# Reshaping an antibody against a Streptomyces DUF6086 protein

The starting design is an antibody Fv that sits across helices and loops of its target, a DUF6086 family protein from Streptomyces.

Target: MSCYVTIAGKDVWNPANQVGKIFVGQVELVSRILGVESGVEPIIEDECHIDAEKFSAFTSSLSSTVRRTNNFAFRELLQGVLEVCAVLVSRAGSTVSPPVDVPDGLARAMPGFE

Starting design: VH: EVQLVQSGPELKKPGASVKVSCKASGYSFTSYYMNWVRQAPGQGLEWMGWISTKSGKPTYADDFKGRFVFSLDTSVSTAYLQISSLKAEDTAVYYCERGIVDPNWGQGTLVTVSS VL: DIQVTQSPSSLSASVGDRVTITCITSTDDSVYVNWYQQKPGKVPKLLISGAASREPGVPSRFSGSGSGTDFTLTISSLQPEDVATYYCLQRSVDTPTFGQGTKVEIK

Predicted starting complex, target first:
């Protein structure tokens, strides 16, 4: 069973349900740590809607935090979620500042529609 | 440009109430928690707490649970700090500030509580 | 609750002196350590974020370092316009905490 992740009505990612649940949970916790709303809504009936403008701002705040933190364990724990967020922001046609170097294979491991 | 514009100074008597406003512009108001910071005259900065601008749920630092209430009016992109049963020791500058990574500060609101 | 202790509480130095301010946190799980400058009658200004990252427009004489529980702000050559109170802010998962401040004056 899979989840449909949409940004501004565009399907951008079709993860397995447990992967989608982990993603939403991580983003929810990170949102509290940063004090920045993610725009990621709860998964309801295998659908997850994301507000494009909030999510782009959230991802940029996360990018800045990961770049600036002097806590290496924190950086390592958050690097993965940052990279996934950056792929989704890019698929929505937006940019992340500061930019995120995404591993070459990650987008292929994040199937979308088409 | 991000701007946080606070209401003007207040002179109050003990036992009164005050409501400080913080109007945001230049960004999506519901995208960032709003923080409140107190600075008594000649003293340091104290984080009072924050409020989620999406849900309206406040979180207060321990010393500020009670007479201090955070609220919002999202229709005008404004956060509020209300202080009830004012005491002389509430005399301070109150700042609103946005976010943690790239914080933007309001200009501060002086509240003076004097007999 | 996390406690943050700055030292010294105040200092007086000559123009051109090297000034070091320390910030010690009661726990090593701080996610973010910031340094602020507040001149009299002004709002606080962010100088250093993430312990060592200088903000745009901040003079290069300001630098930050540290990890774990011990953090420092250094002014390599004190200038007259650096007269201010300096605050560290630690941020953990729960709540941010300011240090009590360090007042810097010119002799």
């Amino acid at each position: 069973m899979s989840c449909y992740v949409t940004i501004a009505g565009k399907d951008v990612w079709n993860p397995a349900n447990q992967v989608g649940k982990i993603f939403v949970g991580q983003v929810e916790l990170v949102s509290r740590i940063l004090g920045v709303e993610s725009g990621v809504e709860p998964i309801i009936e295998d659908e997850c809607h994301i507000d494009a403008e909030k999510f782009s701002a959230f991802t940029s705040s996360l990018s800045s935090t990961v770049r600036r933190t002097n806590n290496f364990a924190f950086r390592e724990l958050l690097q993965g979620v940052l990279e996934v967020c950056a792929v989704l922001v890019s698929r929505a046609g937006s940019t992340v500042s500061p930019p995120v170097d995404v591993p070459d294979g990650l987008a292929r491991a994040m199937p979308g529609f088409e | 440009e991000v701007q946080l514009v606070q209401s003007g100074p207040e002179l109050k008597k003990p036992g009164a109430s005050v409501k400080v406003s913080c109007k945001a512009s230049g960004y999506s108001f519901t995208s960032y928690y709003m923080n409140w910071v107190r600075q008594a005259p000649g003293q340091g900065l104290e984080w009072m707490g924050w409020i989620s601008t999406k849900s309206g749920k406040p979180t207060y630092a321990d010393d500020f649970k009670g007479r201090f209430v955070f609220s919002l009016d999202t229709s005008v992109s404004t956060a509020y700090l209300q202080i009830s049963s004012l005491k002389a020791e509430d005399t301070a500058v109150y700042y609103c500030e946005r976010g943690i990574v790239d914080p933007n500060w309001g200009q501060g609101t002086l509240v003076t509580v004097s007999s | 609750d996390i406690q943050v202790t700055q030292s010294p509480s105040s200092l007086s130095a000559s123009v051109g002196d090297r000034v070091t301010i320390t910030c010690i946190t009661s726990t090593d799980d701080s996610v973010y350590v910031n340094w602020y400058q507040q001149k009299p009658g002004k709002v606080p200004k962010l100088l250093i974020s993430g312990a060592a990252s200088r903000e745009p427009g901040v003079p290069s004489r300001f630098s930050g370092s540290g990890s774990g529980t011990d953090f420092t702000l250094t002014i390599s050559s004190l200038q007259p316009e650096d007269v201010a109170t300096y605050y560290c802010l630690q941020r953990s998962v729960d709540t941010p905490t300011f240090g009590q401040g360090t007042k810097v004056e010119i002799k």

All structures and outcomes here come from computation, and none has been measured. Binder residues carry H: for the heavy chain or L: for the light chain, while target residues have no prefix. Numbering is sequential along each chain, without an antibody scheme.

The heavy chain lies along the target loop from G35 to E37. H:S31 and H:Y33 pair with its backbone, H:Y32 rests against V36, and H:S52 hydrogen-bonds to E37. The light chain covers the stretch from T65 to F74, where L:E55 forms a salt bridge with R68 and L:V31 meets F74.

## H:Y32Q

Problem: Does the H:Y32Q variant hold onto the target as well as the starting design?

Solution: No, it is predicted to hold on less well. Tyrosine rests against V36, and polar glutamine is plausibly a poorer partner for that hydrophobic side chain, but the new design cannot be placed reliably enough to tell. The starting design stays.

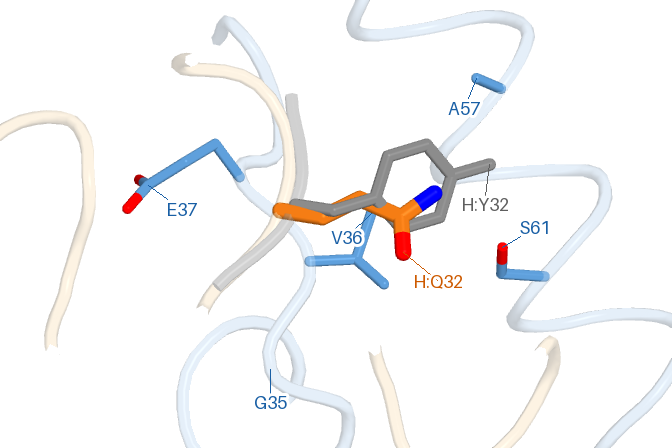
H:Y32Q beside target G35, V36 and E37, with the old side chain gray, the new one orange and target residues blue. Each close-up shows one of several predicted models, with close polar atoms joined by dashes; the text goes by what most predictions agree on, which may be fewer bonds.

## H:S52Y and L:S53D

Problem: What do H:S52Y and L:S53D do to the interaction?

Solution: They are predicted to loosen it, and both are dropped. Beforehand, H:S52 hydrogen-bonds to E37 and L:S53 lies against R68. Tyrosine may be too bulky beside E37, but the new arrangement is uncertain and neither replacement can be singled out.

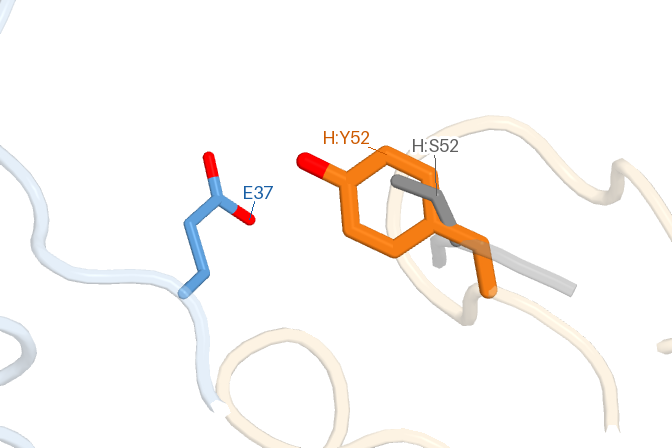
H:S52Y beside target E37.

## H:S31N and H:Y33W

Problem: Would switching to the design with H:S31N and H:Y33W improve our hit?

Solution: No, the predicted change is lateral. Both positions keep their backbone bonds. H:N31 reaches target K54, while H:W33 meets R32 and hydrogen-bonds to E37. Elsewhere, the bonds from H:T30 to K54 and L:G66 to N70 disappear, perhaps cancelling the gains. Neither replacement is kept.

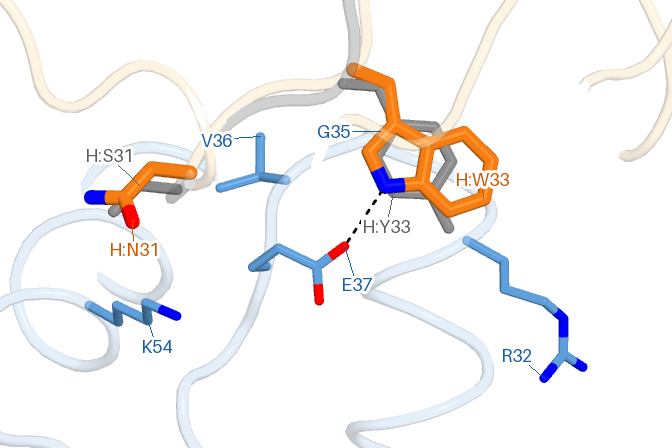
H:Y33W and H:S31N with target R32, G35, E37 and K54.

## H:K54S

Problem: Does the H:K54S variant still hold on as well as before?

Solution: Yes, and the prediction is that it holds even better. Lysine lies against E37 without forming a salt bridge. Serine keeps that contact and adds hydrogen bonds through its backbone and hydroxyl, while the neighbouring H:T53 backbone also bonds to E37. A small polar residue probably lets this loop close around the glutamate. Elsewhere, H:Y33 gains R32 and L:V93 gains L29, though H:W50 leaves G35. H:K54S is carried forward.

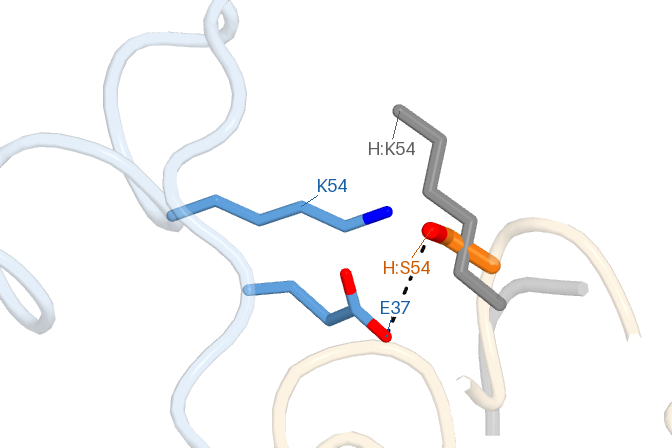
H:K54S with target E37 and K54.

## L:V31L

Problem: How does L:V31L affect the interaction?

Solution: It tightens the modelled interaction and is kept. Valine lies against F74, whereas leucine spans both F74 and I33. Its extra length appears to let one side chain cover two hydrophobic residues from different parts of the target.

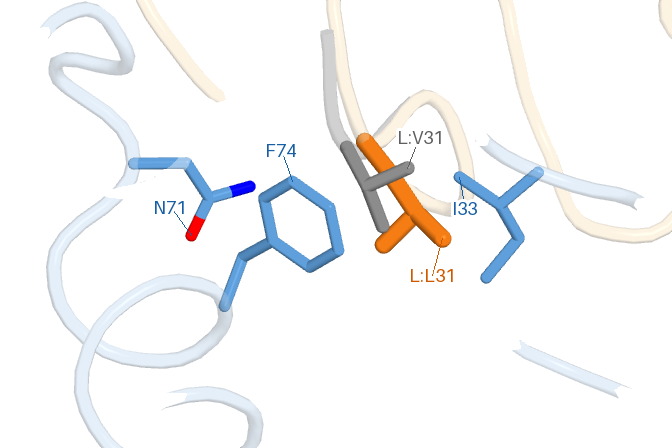
L:V31L with target I33, N71 and F74.

## H:Y33H, H:I100V and L:S53G

Problem: Would H:Y33H, H:I100V and L:S53G improve on the best design so far?

Solution: No, they are a large predicted setback. Histidine gains a hydrogen bond to E37 but gives up tyrosine's contacts with R32 and V36, and the H:T53 and H:S54 backbones release E37. H:V100 loses isoleucine's faint contact with I33 and L34, and L:G53 loses serine's hold on R68. Any of these losses could contribute, and all three replacements are discarded.

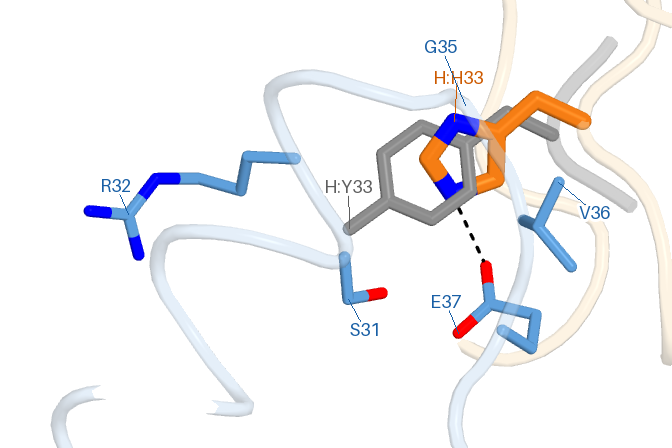
H:Y33H with target R32, G35, V36 and E37.

## H:S31P and L:Y32R

Problem: With H:S31P and L:Y32R, does the binder hold on as well?

Solution: No, its predicted hold is far weaker, and neither is kept. No dependable structure emerges, so explanations are tentative. Proline restricts the backbone where H:S31 pairs with E37. Arginine replaces a ring lying against T65 and T69 and may put positive charge near R68.

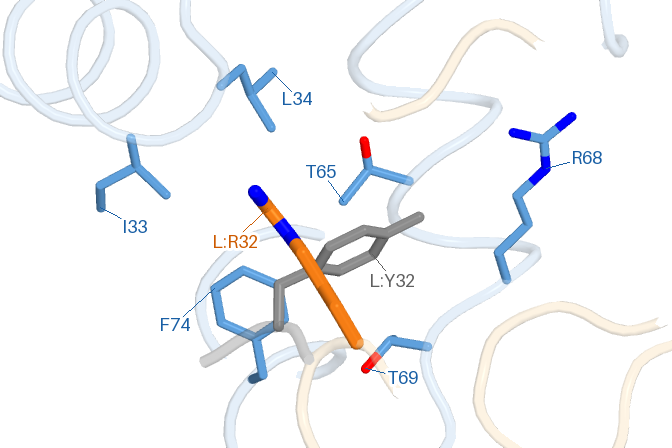
L:Y32R with target T65, R68, T69 and F74.

## L:S53G

Problem: What does L:S53G alone do to the interaction?

Solution: It loosens the computed interaction. Serine lies against R68 and hydrogen-bonds with it through both backbone and side chain, while glycine only grazes it. The missing hydroxyl and a more flexible loop are likely causes. Serine stays.

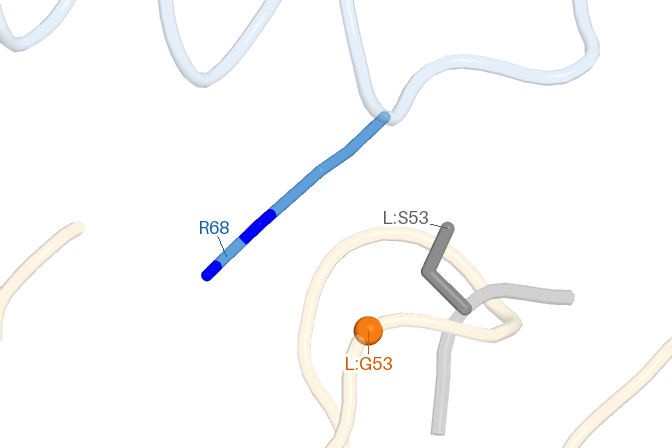
L:S53G beside target R68.

## H:T53N and L:A51N

Problem: Would adopting H:T53N and L:A51N give a better hit?

Solution: No, the prediction is a large setback, and both are dropped. H:N53 keeps threonine's backbone bond to E37, and L:N51 turns a marginal contact with N70 into a hydrogen bond. Around them, L:Y32 trades T65 for F74, L:L31 gains a bond to N71, and L:G66 loses its bond to N70. These mixed changes do not explain so large a drop.

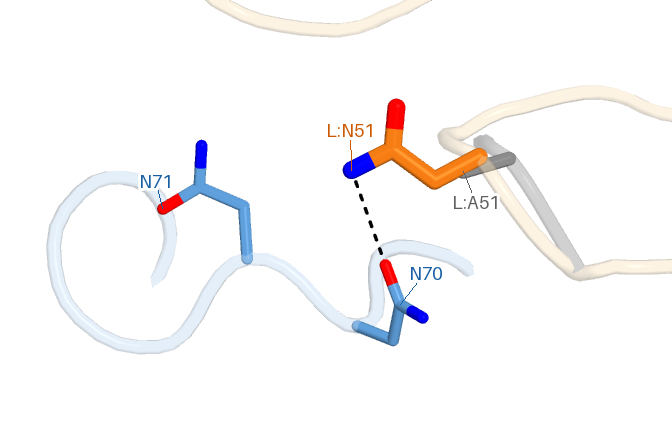
L:A51N with target N70 and N71.

## H:T53R and L:G50W

Problem: Does the variant with H:T53R and L:G50W keep its hold on the target?

Solution: No, it is expected to hold on less well. H:R53 preserves the backbone bond to E37. Tryptophan spreads over L34, T65, R68, T69 and F74, and nearby residues gain contacts too. However, glycine's backbone bond to N70 goes, as does the packing of L:Y32 against T65 and H:S54 against E37. The added bulk may displace useful contacts. Neither replacement is kept.

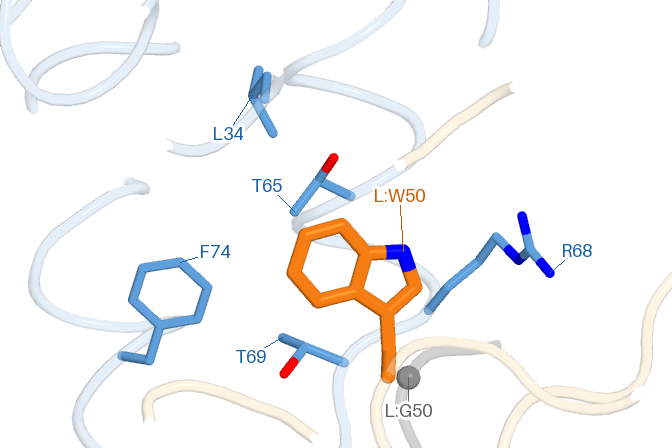
L:G50W with target L34, T65, R68, T69 and F74.

## H:S31Q and H:Y33F

Problem: What happens to the interaction with H:S31Q and H:Y33F?

Solution: It is predicted to tighten, and both are carried forward. Glutamine retains serine's backbone pairing with E37, adds hydrogen bonds to the backbones of target E37 and K54, and lies against K54 and A57. Phenylalanine preserves tyrosine's contacts with R32 and G35 through E37, suggesting the hydroxyl is dispensable. The new contacts belong to glutamine, but the gain can only be assigned to the pair.

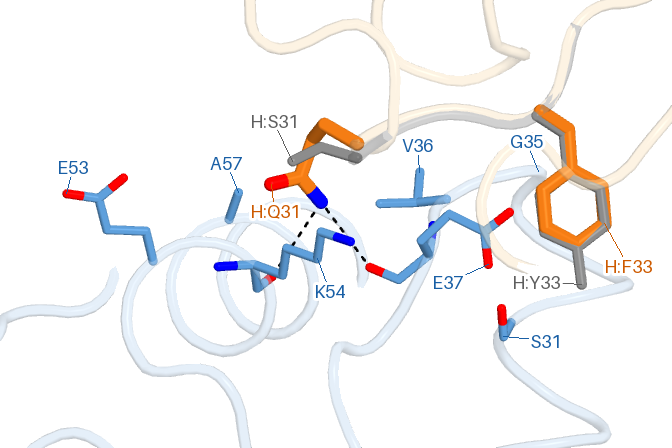
H:Y33F and H:S31Q with target G35, V36, E37, K54 and A57.

## L:L31I

Problem: Does the L:L31I variant hold on as well as the best design so far?

Solution: Yes, it is predicted to hold about as well. Isoleucine covers I33 and F74 as leucine does, so reach seems to matter more here than where the side chain branches. Leucine stays.

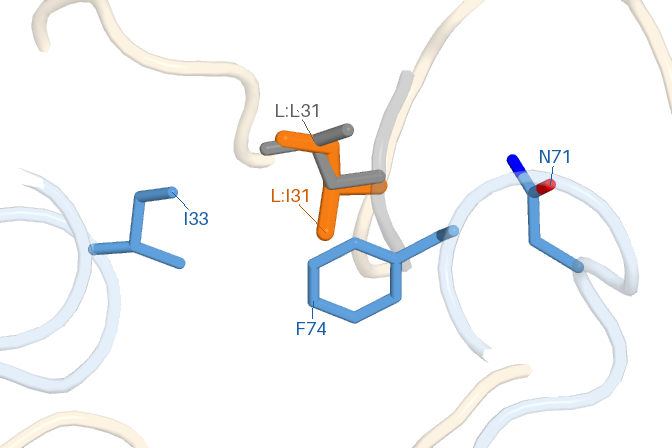
L:L31I with target I33, N71 and F74.

## H:S28T and L:G50P

Problem: Would swapping in H:S28T and L:G50P improve our hit?

Solution: Yes, they are a predicted improvement, and both are kept. Threonine brushes E53, where serine has no lasting contact. Proline exchanges glycine's backbone bond to N70 for packing against R68 and T69. The L:S49 backbone gains a bond to R68, while L:S30 loses one to N71. Proline may steady the loop beside R68, though its effect is not isolated.

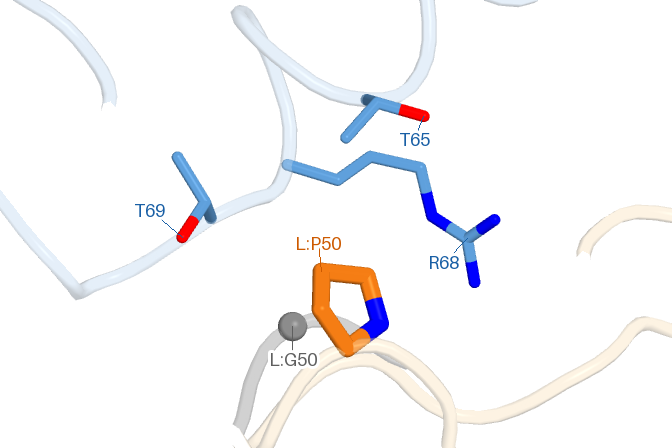
L:G50P with target T65, R68 and T69.

## L:S92R

Problem: What does L:S92R do to the interaction?

Solution: It loosens the predicted interaction and is dropped. Serine skims I33, while arginine finds no stable partner. The L:L31 backbone bond moves from N71 to T69, L:Y32 leaves F74, and L:P50 leaves T69. The long, charged side chain may unsettle neighbouring loops while offering nothing in return.

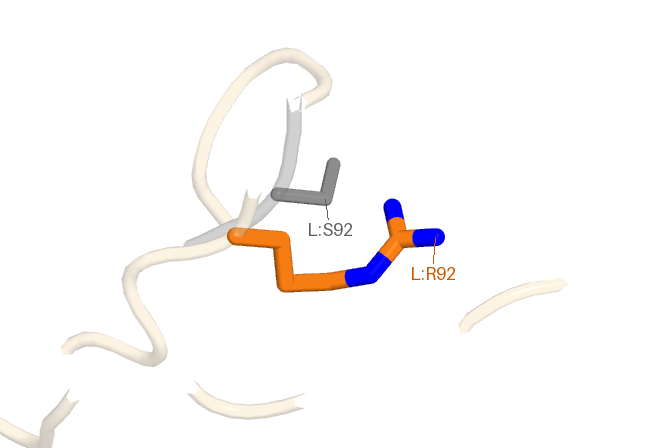
L:S92R, with no target residue near enough to be drawn.

## H:I100L and L:A51H

Problem: Would the design with H:I100L and L:A51H make a better hit?

Solution: No, it is a computed setback, and neither is kept. Leucine, like isoleucine, only grazes I33 and L34. Histidine turns alanine's slight contact with N70 into packing and a hydrogen bond, but L:S53 loses its bond to the R68 backbone. That may be a poor trade, although an effect of leucine cannot be excluded.

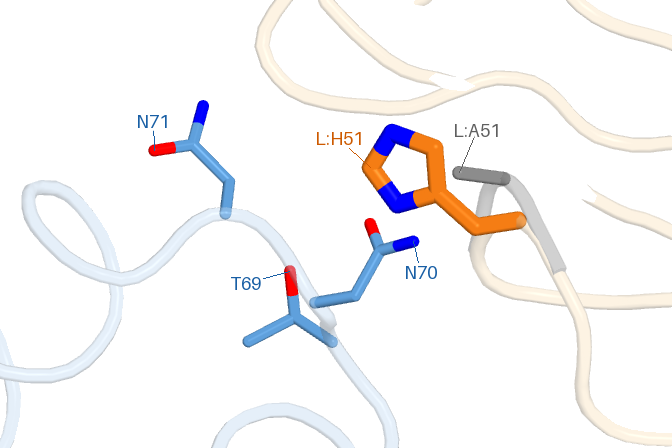
L:A51H with target T69, N70 and N71.

## H:F33W, L:A52V and L:R91A

Problem: Does the binder hold on as well with H:F33W, L:A52V and L:R91A?

Solution: No, its modelled hold is much weaker, and all three are discarded. Tryptophan gains a hydrogen bond to E37 but loses V36, and valine makes fuller contact with N70. Alanine removes the bond from L:R91 to the I33 backbone. That loss is a reasonable suspect, since H:W33 appeared earlier in a neutral design, but the effects are not separated.

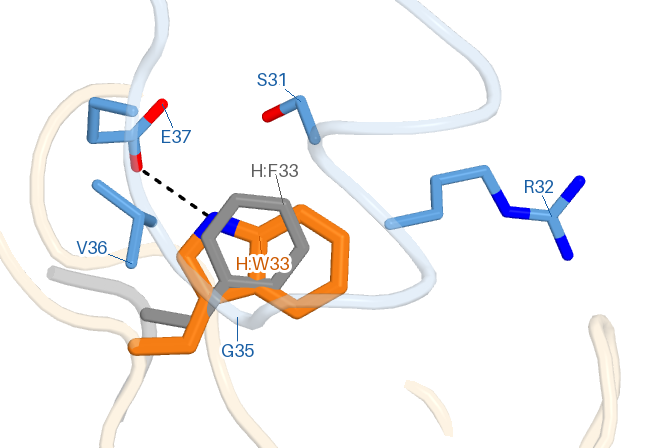
H:F33W with target R32, G35, V36 and E37.

## L:S53G in the presence of L:P50

Problem: What does L:S53G do now that its loop contains L:P50?

Solution: It is again predicted to loosen the interaction. Serine's packing against R68 and its bond to that residue's backbone give way to a glancing contact, and L:P50 loses T69. Proline apparently cannot make up for the missing side chain, so serine stays.

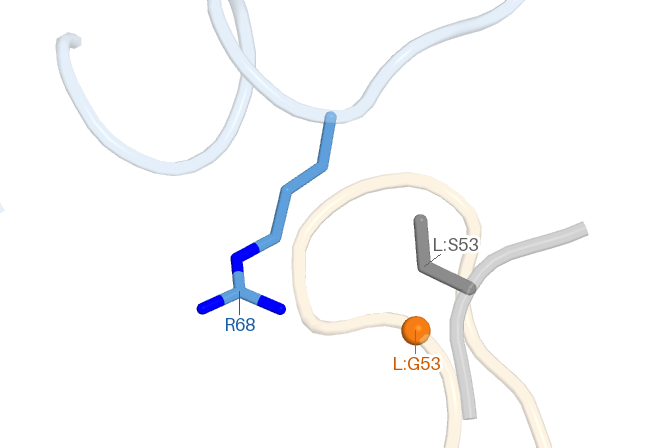
L:S53G next to target R68.

## H:D102E, L:Y32F and L:P96S

Problem: Would H:D102E, L:Y32F and L:P96S improve on the best design so far?

Solution: Yes, the prediction is an improvement, and all three are kept. Glutamate just reaches S61, where aspartate has no stable contact. Phenylalanine meets F74 as tyrosine does, and neither L:P96 nor L:S96 engages the target steadily. The clearer gains lie elsewhere: H:F33 against target S31, H:W50 against G35 and H:I100 against L34. The binder may settle differently, but no single replacement can take the credit.

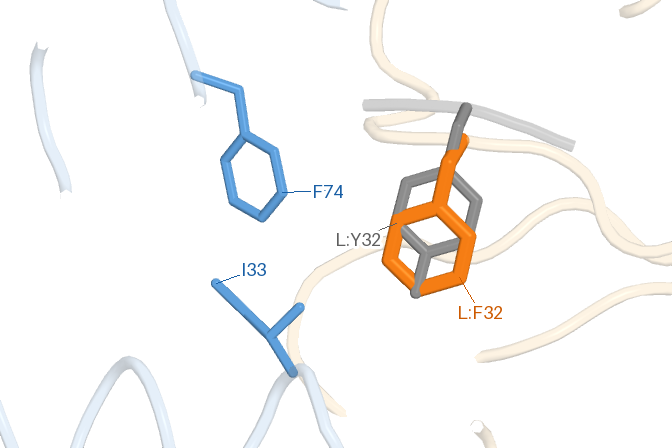
L:Y32F with target I33 and F74.

## The final design

The best design overall is: VH: EVQLVQSGPELKKPGASVKVSCKASGYTFTQYFMNWVRQAPGQGLEWMGWISTSSGKPTYADDFKGRFVFSLDTSVSTAYLQISSLKAEDTAVYYCERGIVEPNWGQGTLVTVSS VL: DIQVTQSPSSLSASVGDRVTITCITSTDDSLFVNWYQQKPGKVPKLLISPAASREPGVPSRFSGSGSGTDFTLTISSLQPEDVATYYCLQRSVDTSTFGQGTKVEIK

It carries H:S28T, H:S31Q, H:Y33F, H:K54S, H:D102E, L:V31L, L:Y32F, L:G50P and L:P96S. It is predicted to bind far better than the starting design, and its interface is modelled with confidence.

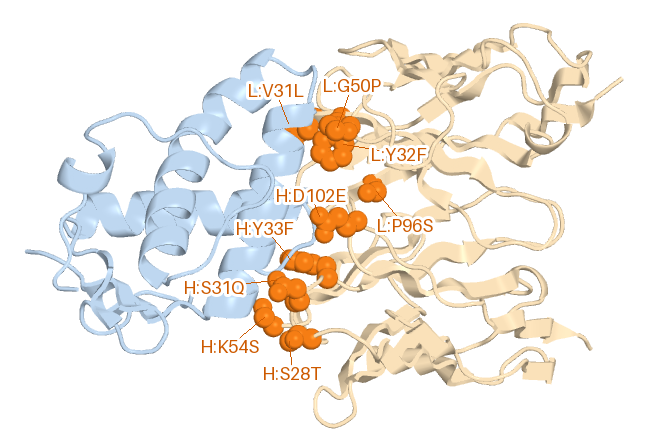
The final complex, with the target pale blue, the binder pale orange and side chains that differ from the start as orange spheres.

## What this target wants from a binder

Around E37, the predictions favor small polar side chains and backbone hydrogen bonds, supplied by H:S52, H:T53 and H:S54. Aromatic rings at H:Y32 and H:F33 cover the adjoining loop, and the long, polar H:Q31, which arrives together with H:F33, reaches target K54.

At I33 and F74, they favor a hydrophobic side chain that spans both, as L:L31 or L:I31 does, with the L:F32 ring alongside. Nearby, L:R91 bonds to the backbone of R32 and I33, L:V93 adds hydrophobic contact, and L:D94 forms a salt bridge with R32.

At R68, they favor keeping the hydroxyl-bearing L:S53, accompanied in the final design by compact L:P50 and acidic L:E55.

The predictions argue most directly against H:Y32Q, L:S53G and L:S92R, each tried alone. Designs that enlarge L:A51, put tryptophan in place of L:G50 or remove the L:R91 side chain also fare worse, though always alongside other replacements. Several of them add contacts while losing others, so the predictions favor extending the interface in ways that preserve the hold on E37, R68 and the hydrophobic patch at I33 and F74.